The starting design was a helical minibinder of 90 residues that lay with its first and third helices against the target, a PTS EIIB type-2 domain-containing protein from Bacillota. All structures and binding outcomes described here were computed, not measured.

Target sequence: MLKIVTVCGLGVGSSLIMKITVDNAMAQLGVKCNIEHWDMGTVKGKECDLIVTTNGFKKQFADQDNVVFVENIVDVNEMKKALKTYLEAKSLL

Starting binder sequence: SIKRRAIRLFEKYFEEFVEDFRKFLRRRGLSDRQIRRFKRRMRRIGREVLREYVRKENFDDFDLTSKLRFVYEVFERIREKMMEEVKKEQ

The predicted pose of the binder on its target:
Amino acid sequence: MLKIVTVCGLGVGSSLIMKITVDNAMAQLGVKCNIEHWDMGTVKGKECDLIVTTNGFKKQFADQDNVVFVENIVDVNEMKKALKTYLEAKSLL
Amino acid sequence: SIKRRAIRLFEKYFEEFVEDFRKFLRRRGLSDRQIRRFKRRMRRIGREVLREYVRKENFDDFDLTSKLRFVYEVFERIREKMMEEVKKEQ
């Protein structure tokens, strides 16, 4: 079971909004996963397989290769394309 | 049926949204009593905003993208109204 963490610093509730988008994108890809949403201050200590976040946080995650970045947190098609690319590169899809 | 699916999608995540806001209020130093009042207000505001958006939305053209946009817009409006309430407490 792939463990995904969503994190977004755009305000209270934004990481949940991203979780909703990821949940729907992963369902369309047919990949089972467990998704938790966290704020930026606590995400670094989480055990997870994949972090999904926004382009504004590329510097904060520069030392990790298990991060997917998106521009629009409610664009399910962008999210699906980004997740598919990552999963294929990791031979998980 | 399409309208009901959009409402169900919102309802699936609403209590997680309330919990996120509770944590936010706690970090700002609000008391347990204040947070209980805000949670009641948030639920009332949530119902009002949801009804407003359901009334004005054209469900005949609803697809998955529109359903997600609906849910996002409802949550953003609720957040806006709740932040106004927080400012009044300052």

On binder helix 1, Tyr13, Phe17, Phe21 and Phe24 covered a nonpolar surface formed by target Val12 and Gly13, in a loop, and Leu16 and Ile20, in the following helix. Binder Lys12, Glu16 and Arg27 formed salt bridges with target Asp23, Lys19 and Asp39, respectively, while binder Tyr13 and Asp20 hydrogen-bonded to target Asp23 and His37. Helix 3 contributed packing through Leu64, Leu68, Tyr72, Phe75 and Arg79. Each round edited the best design so far, termed the parent.

In round 1, once Asp20→Leu was in the sequence, predicted affinity was essentially unchanged. This helix 1 position exchanged its hydrogen bond to target His37 for packing against His37 and Val12. Among other shifts, binder Phe17 reached target Val12 while Phe21 and Phe24 left it, so gains and losses may have balanced. The parent was retained.

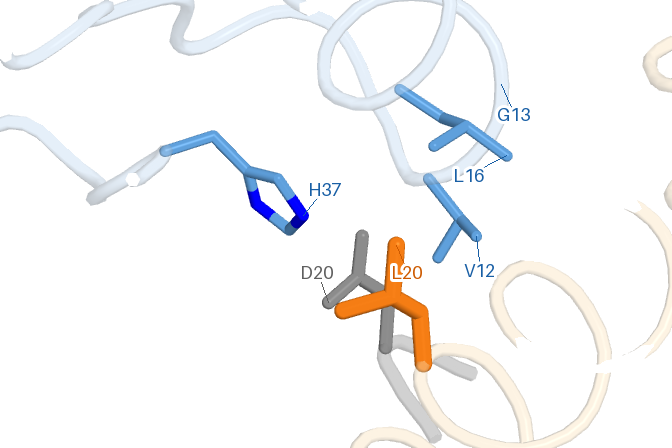
Asp20→Leu, with the old side chain in gray, the new one in orange, and target Val12, Gly13, Leu16 and His37 in blue. These views use one predicted model apiece and draw its polar contacts as dashes; some don't hold up in repeat predictions, and the text doesn't count them.

With Leu64→Gly in round 2, the modelled association seemed to hold. Removing this helix 3 side chain ended its contact with target Gln28 and put nothing in its place, which suggested that the leucine contributed little in the starting pose. The edit was not carried forward.

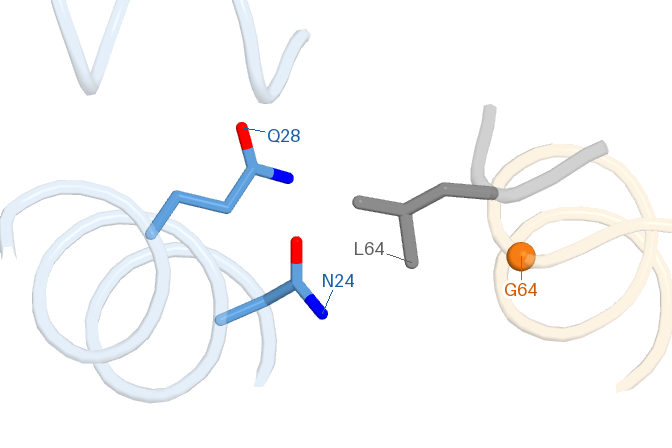
Leu64→Gly beside target Asn24 and Gln28.

In round 3, Asp20→Ile did not appreciably alter predicted binding. Isoleucine gave up the hydrogen bond and rested against target Val12, Leu16 and His37. Helix 3 gained some packing, while helix 1 lost contacts that included the Lys12 salt bridge. Position 20 apparently accepted either a polar or an aliphatic partner for target His37, and the aspartate stayed.

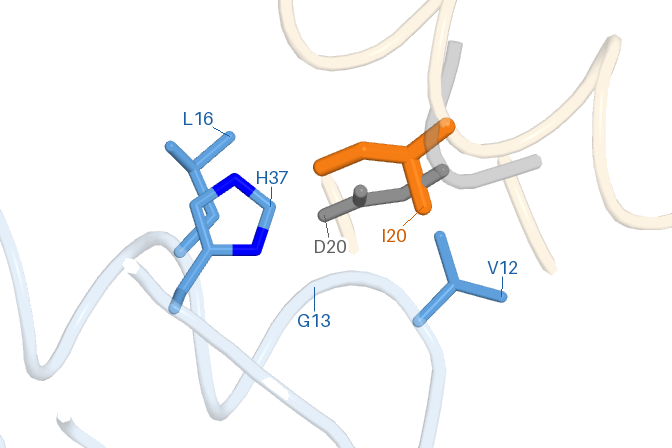
Asp20→Ile with target Val12, Gly13, Leu16 and His37.

Versus the parent, Tyr13→Val in round 4 was predicted to bind worse. The helix 1 tyrosine had spanned target Leu16 and Ile20 and hydrogen-bonded to Asp23, whereas valine reached only Ile20. The neighbouring salt bridge from binder Lys12 also disappeared. A short, branched side chain was probably a poor substitute for a flat ring against the target helix, and the edit was dropped.

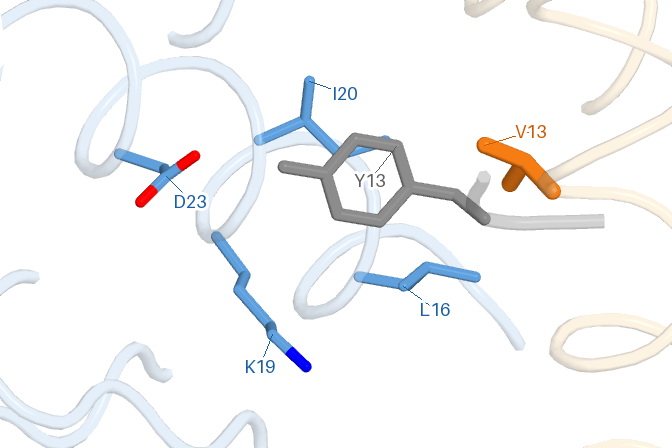
Tyr13→Val facing target Leu16, Lys19, Ile20 and Asp23.

The Lys12→His and Tyr13→Phe substitutions of round 5 together reduced predicted affinity. Phenylalanine preserved the packing on target Leu16 and Ile20 but lacked the hydroxyl that had bonded to Asp23, and histidine did not replace the lysine's salt bridge to that same aspartate. The loss of these polar groups may have mattered, although their effects could not be separated. Neither edit was kept.

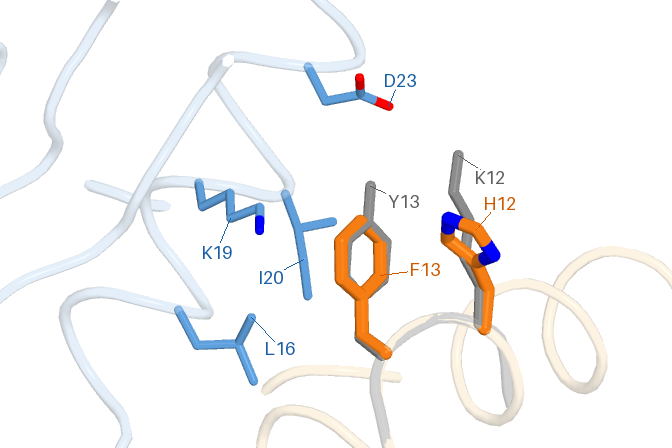
Lys12→His and Tyr13→Phe opposite target Leu16, Lys19, Ile20 and Asp23.

For Glu16→Ala with Arg47→Lys in round 6, predicted affinity was improved. Alanine on helix 1 still touched target Leu16 but gave up the glutamate's contact with His37 and salt bridge to Lys19. Position 47, on helix 2, had no stable target contact before or after. Elsewhere, binder Thr65 gained a hydrogen bond to the backbone of target Val76, and binder Phe17 and Leu68 reached target Val12 and Ile20, respectively. The polar links to target Asp23 were lost, as was the Phe17 contact with target Leu16. The binder may have settled into a better overall fit, but neither edit could be credited alone. Both entered the parent.

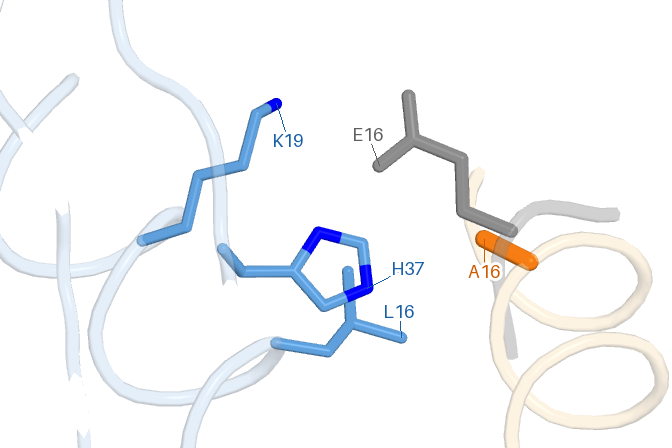
Glu16→Ala near target Leu16, Lys19 and His37.

Once Leu64→Ile was introduced in round 7, predicted affinity was higher. In the current parent the leucine lay against target Asn24 and Val76, and isoleucine kept the same partners, so the contacts alone did not explain the gain. Branching nearer the backbone may have matched this surface more closely. This variant became the parent.

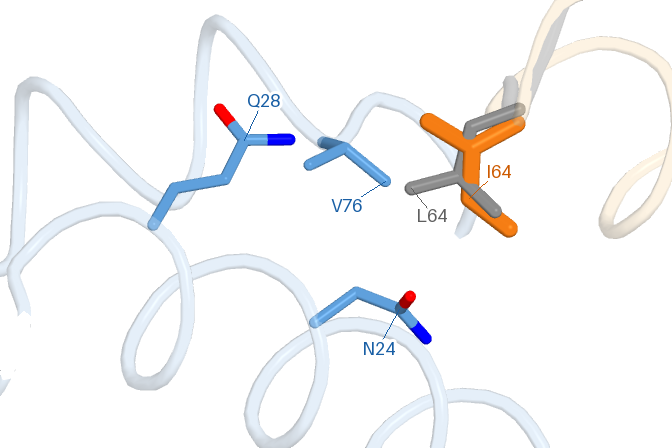
Leu64→Ile beside target Asn24, Gln28 and Val76.

With Phe17→Arg and Arg27→Glu in round 8, the modelled association deteriorated sharply, and no reliable bound arrangement emerged. In the parent, these helix 1 residues had respectively covered target Val12 and Gly13 and paired with target Asp39. The first edit would bring a charge onto a nonpolar patch, and the second would set two acids opposite each other. Either could have been responsible, and both were discarded.

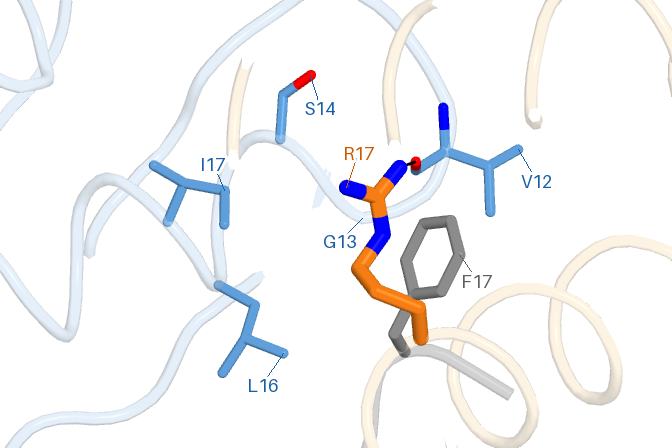
Phe17→Arg with target Val12, Gly13, Ser14, Leu16 and Ile17.

In round 9, Tyr13→Glu combined with Arg79→Ile greatly reduced predicted binding, leaving the binder's placement uncertain. Glutamate would put a carboxylate where the ring had covered target Leu16 and Ile20, probably at a cost in desolvation. On helix 3, isoleucine might have lacked the reach that let arginine lie against target Val12. The share of each edit was unresolved, and the parent stood.

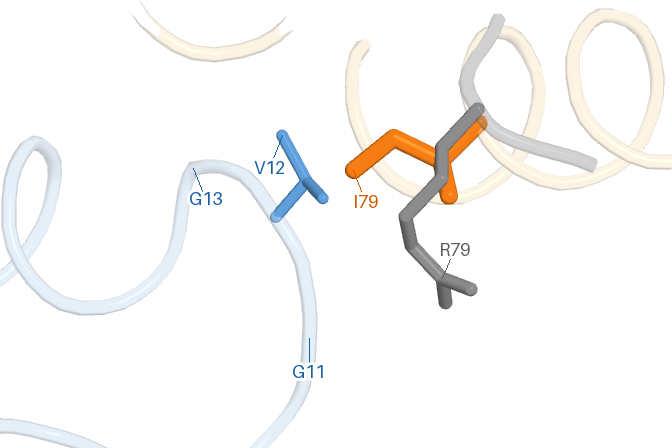
Arg79→Ile, with the variant superimposed on the parent's pose, near target Gly11, Val12 and Gly13.

Relative to the parent, Tyr13→Trp in round 10 was predicted to bind far worse. The indole retained contact with target Leu16 and Ile20 and extended to Lys19, but binder Phe17 lost its hold on target Val12. The bulkier ring may have disturbed the seating of helix 1 even as it touched more of the target. Tyrosine was retained.

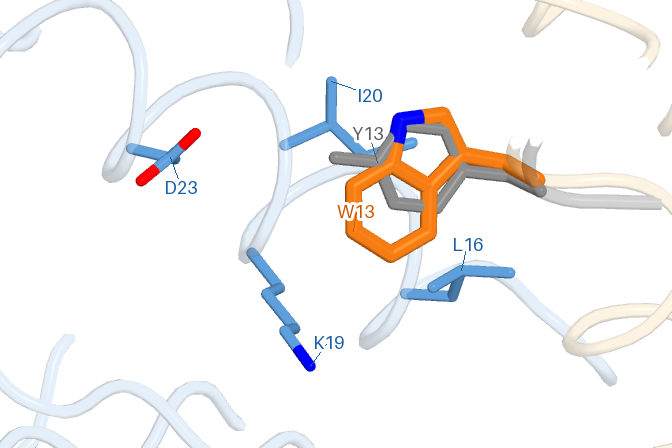
Tyr13→Trp against target Leu16, Lys19, Ile20 and Asp23.

The Thr65→Trp substitution in round 11 strongly reduced predicted affinity. Threonine on helix 3 had hydrogen-bonded to the backbone of target Val76, whereas tryptophan only grazed Val74. Binder Ile64 also came away from target Asn24 and Val76, and binder Phe17 from target Val12, suggesting that the large ring prevented close approach. New hydrogen bonds from binder Tyr13 and Arg79 did not compensate, and the edit was rejected.

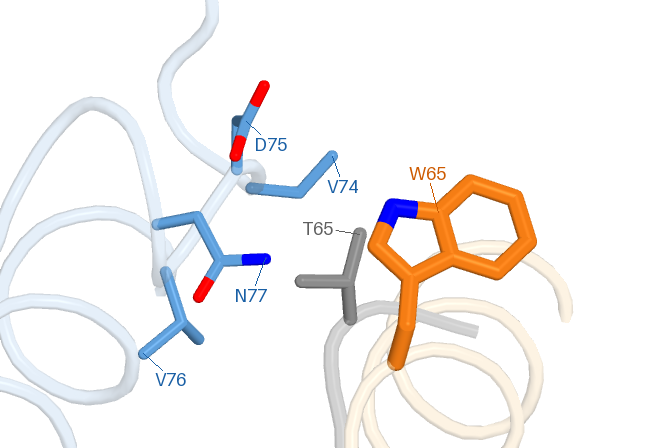
Thr65→Trp alongside target Val74, Asp75, Val76 and Asn77.

For Leu9→Ile with Tyr13→Phe in round 12, predicted affinity was severely compromised, and the complex could not be modelled with confidence. Binder Leu9 had only brushed target Ile20, and Tyr13 in this parent lay on target Leu16 and Ile20 without bonding to Asp23. These contacts did not explain so large an effect from two conservative helix 1 edits. Neither was carried forward.

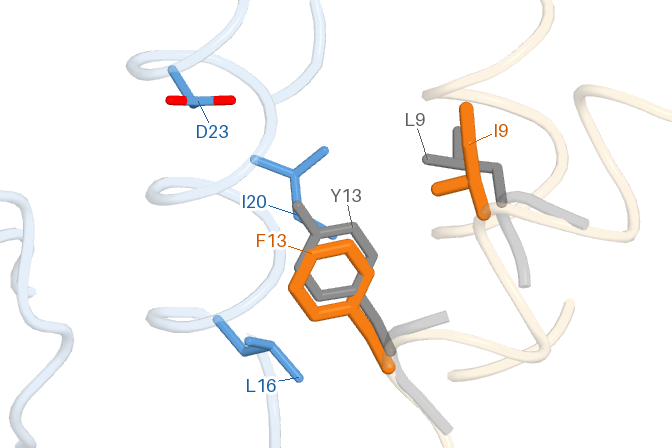
Leu9→Ile and Tyr13→Phe near target Leu16, Ile20 and Asp23.

Once Ile64→His was in place in round 13, predicted affinity was much lower. Histidine touched and hydrogen-bonded to target Asn24 but lost the contact with Val76. The bond from binder Thr65 to the target backbone also disappeared, along with the packing of binder Phe17 on target Val12. Since glycine had been tolerated here in the starting design, the polar ring may have done harm chiefly by unsettling nearby interactions. Isoleucine stayed.

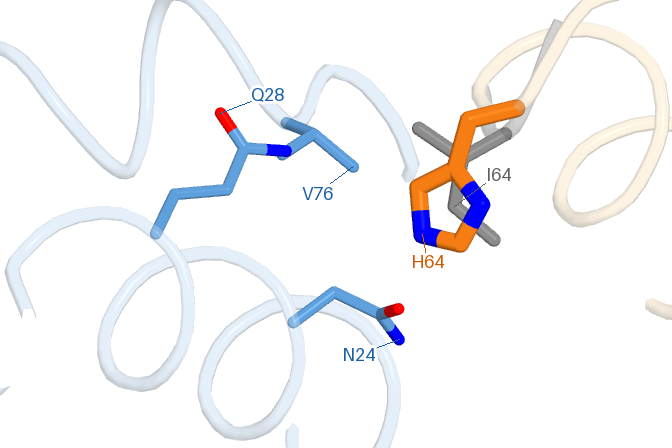
Ile64→His beside target Asn24, Gln28 and Val76.

With Leu68→Ile in round 14, the modelled association seemed to improve. Both isomers reached from helix 3 to target Ile20, Thr21 and Val74, spanning a helix and a loop of the target. The visible change was one turn away, where binder Thr65 gained packing against target Val74. The altered branching plausibly let helix 3 sit more snugly on that loop. This variant became the parent.

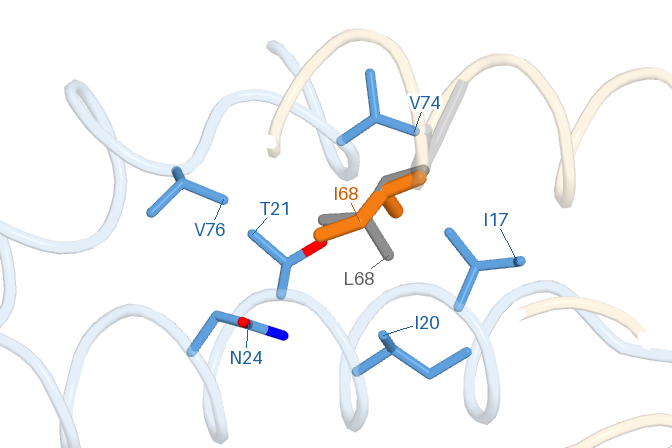
Leu68→Ile among target Ile17, Ile20, Thr21, Asn24, Val74 and Val76.

In round 15, Tyr13→Ile greatly reduced predicted binding. Like valine earlier, isoleucine touched target Ile20 but not Leu16. Hydrophobicity alone thus appeared insufficient at this position, and a branched aliphatic group may have had an unsuitable shape for the space the ring had filled. The edit was dropped.

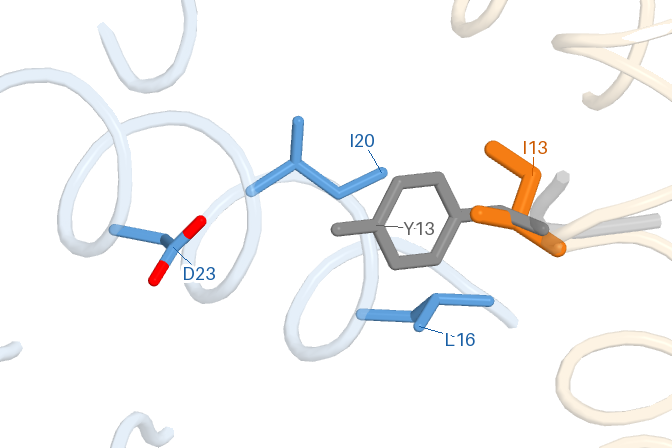
Tyr13→Ile facing target Leu16, Ile20 and Asp23.

Compared with the parent, the round 16 pair Tyr72→Glu and Phe75→Trp was predicted to bind far worse, and no dependable pose was obtained. On helix 3, Tyr72 had covered target Ile17, Ile73 and Val74, with Phe75 also resting on target Ile17. A charge on this hydrophobic patch, crowding by the larger ring, or both could have caused the loss. The parent was unchanged.

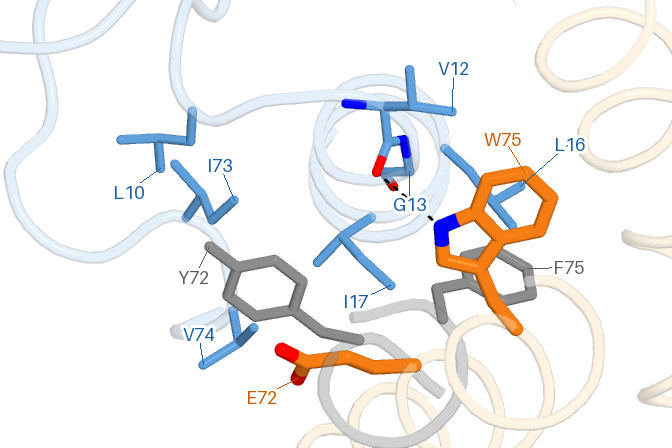
Tyr72→Glu and Phe75→Trp with target residues including Leu10, Ile17, Ile73 and Val74.

The Tyr72→Phe substitution in round 17 was about neutral for predicted affinity. Phenylalanine reproduced the packing against target Ile17, Ile73 and Val74, which implied that the ring supplied the interaction and the hydroxyl added little. With no clear gain, tyrosine remained.

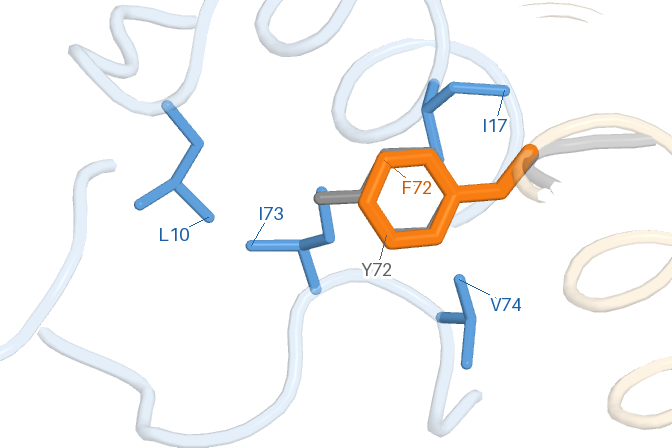
Tyr72→Phe against target Leu10, Ile17, Ile73 and Val74.

For Asp20→Pro with Ile64→Leu in round 18, predicted affinity was heavily compromised, and the binder had no well-defined position on the target. Proline would remove the hydrogen bond to target His37 and, lacking a backbone amide hydrogen, could distort helix 1. The second edit reversed the favorable change beside target Asn24 and Val76. Helix disruption was a plausible cause, but proline was not tested alone. Both edits were discarded.

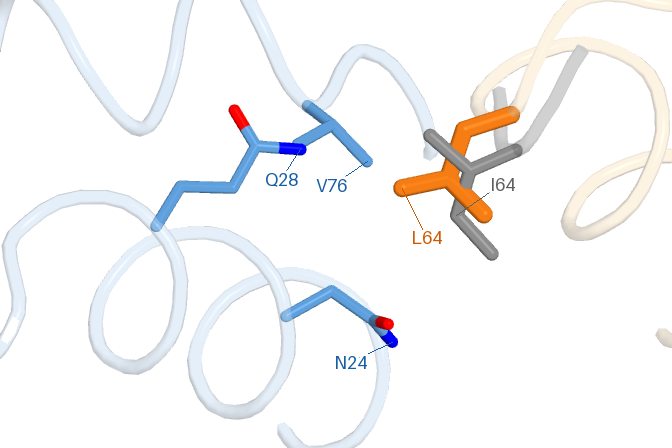
Ile64→Leu beside target Asn24, Gln28 and Val76.

Once Tyr13→His was in the sequence in round 19, predicted affinity was about the same. Histidine kept contact with target Ile20 but not Leu16, while binder Leu9 and Val71 gained packing on target Ile20 and Ile17, respectively. Losing target Leu16 therefore could not by itself explain the valine and isoleucine results. A flat, partly polar ring of modest size may have been what mattered, perhaps helped by the new packing. The parent was retained.

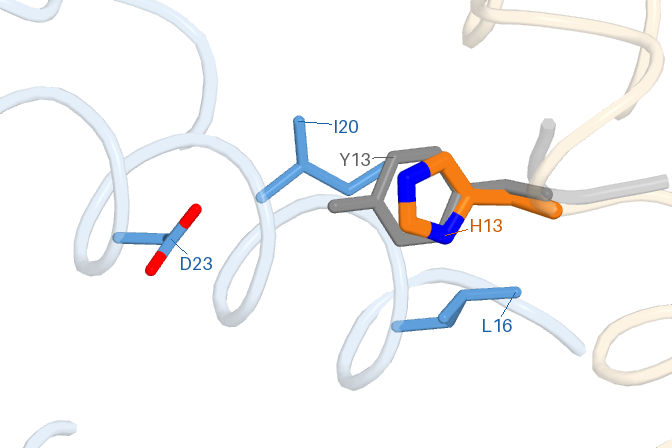
Tyr13→His facing target Leu16, Ile20 and Asp23.

The best design overall came from round 14 and carried Glu16→Ala, Arg47→Lys, Leu64→Ile and Leu68→Ile. It was predicted to bind far better than the starting design, and its interface was modelled with confidence.

Final binder sequence: SIKRRAIRLFEKYFEAFVEDFRKFLRRRGLSDRQIRRFKRRMRRIGKEVLREYVRKENFDDFDITSKIRFVYEVFERIREKMMEEVKKEQ

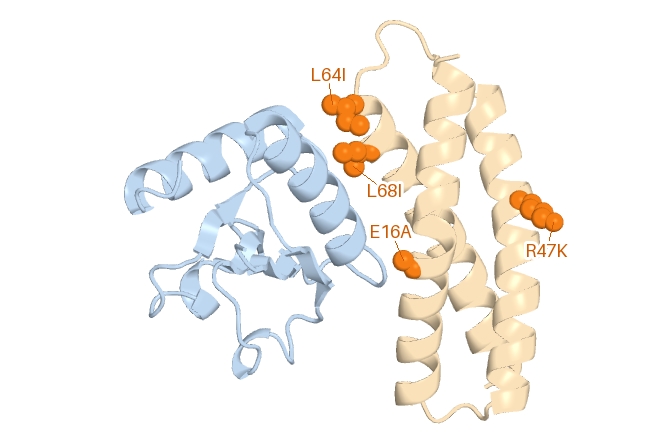
The final complex, with the target in pale blue, the binder in pale orange, and the side chains that differ from the start as orange spheres.

Overall, the predictions favored a binder that covered target Val12, Leu16, Ile17, Ile20 and the stretch from Ile73 to Val76 with closely fitted, mostly nonpolar side chains. On helix 3, they preferred isoleucine to leucine at both 64 and 68. They also favored threonine at 65, within hydrogen-bonding reach of the target backbone, and accepted either tyrosine or phenylalanine at 72. Binder Phe75 and Arg79 completed this face, although neither was varied alone.

On helix 1, the predictions favored tyrosine or histidine at 13 and tolerated aspartate, leucine or isoleucine at 20. The best design kept Phe17, Phe21 and Phe24 around target Val12 and Arg27 paired with target Asp39. Its alanine at 16 was supported only jointly with lysine at 47, and it needed no salt bridge to target Lys19 or Asp23.

The predictions disfavored tryptophan at binder positions 13 and 65, valine or isoleucine at 13, and histidine at 64, even where the new side chain brought additional contacts. On the weaker evidence of paired edits, they also argued against phenylalanine at 13, charged replacements for the rings at 13, 17 and 72, an acid at 27, and proline within helix 1.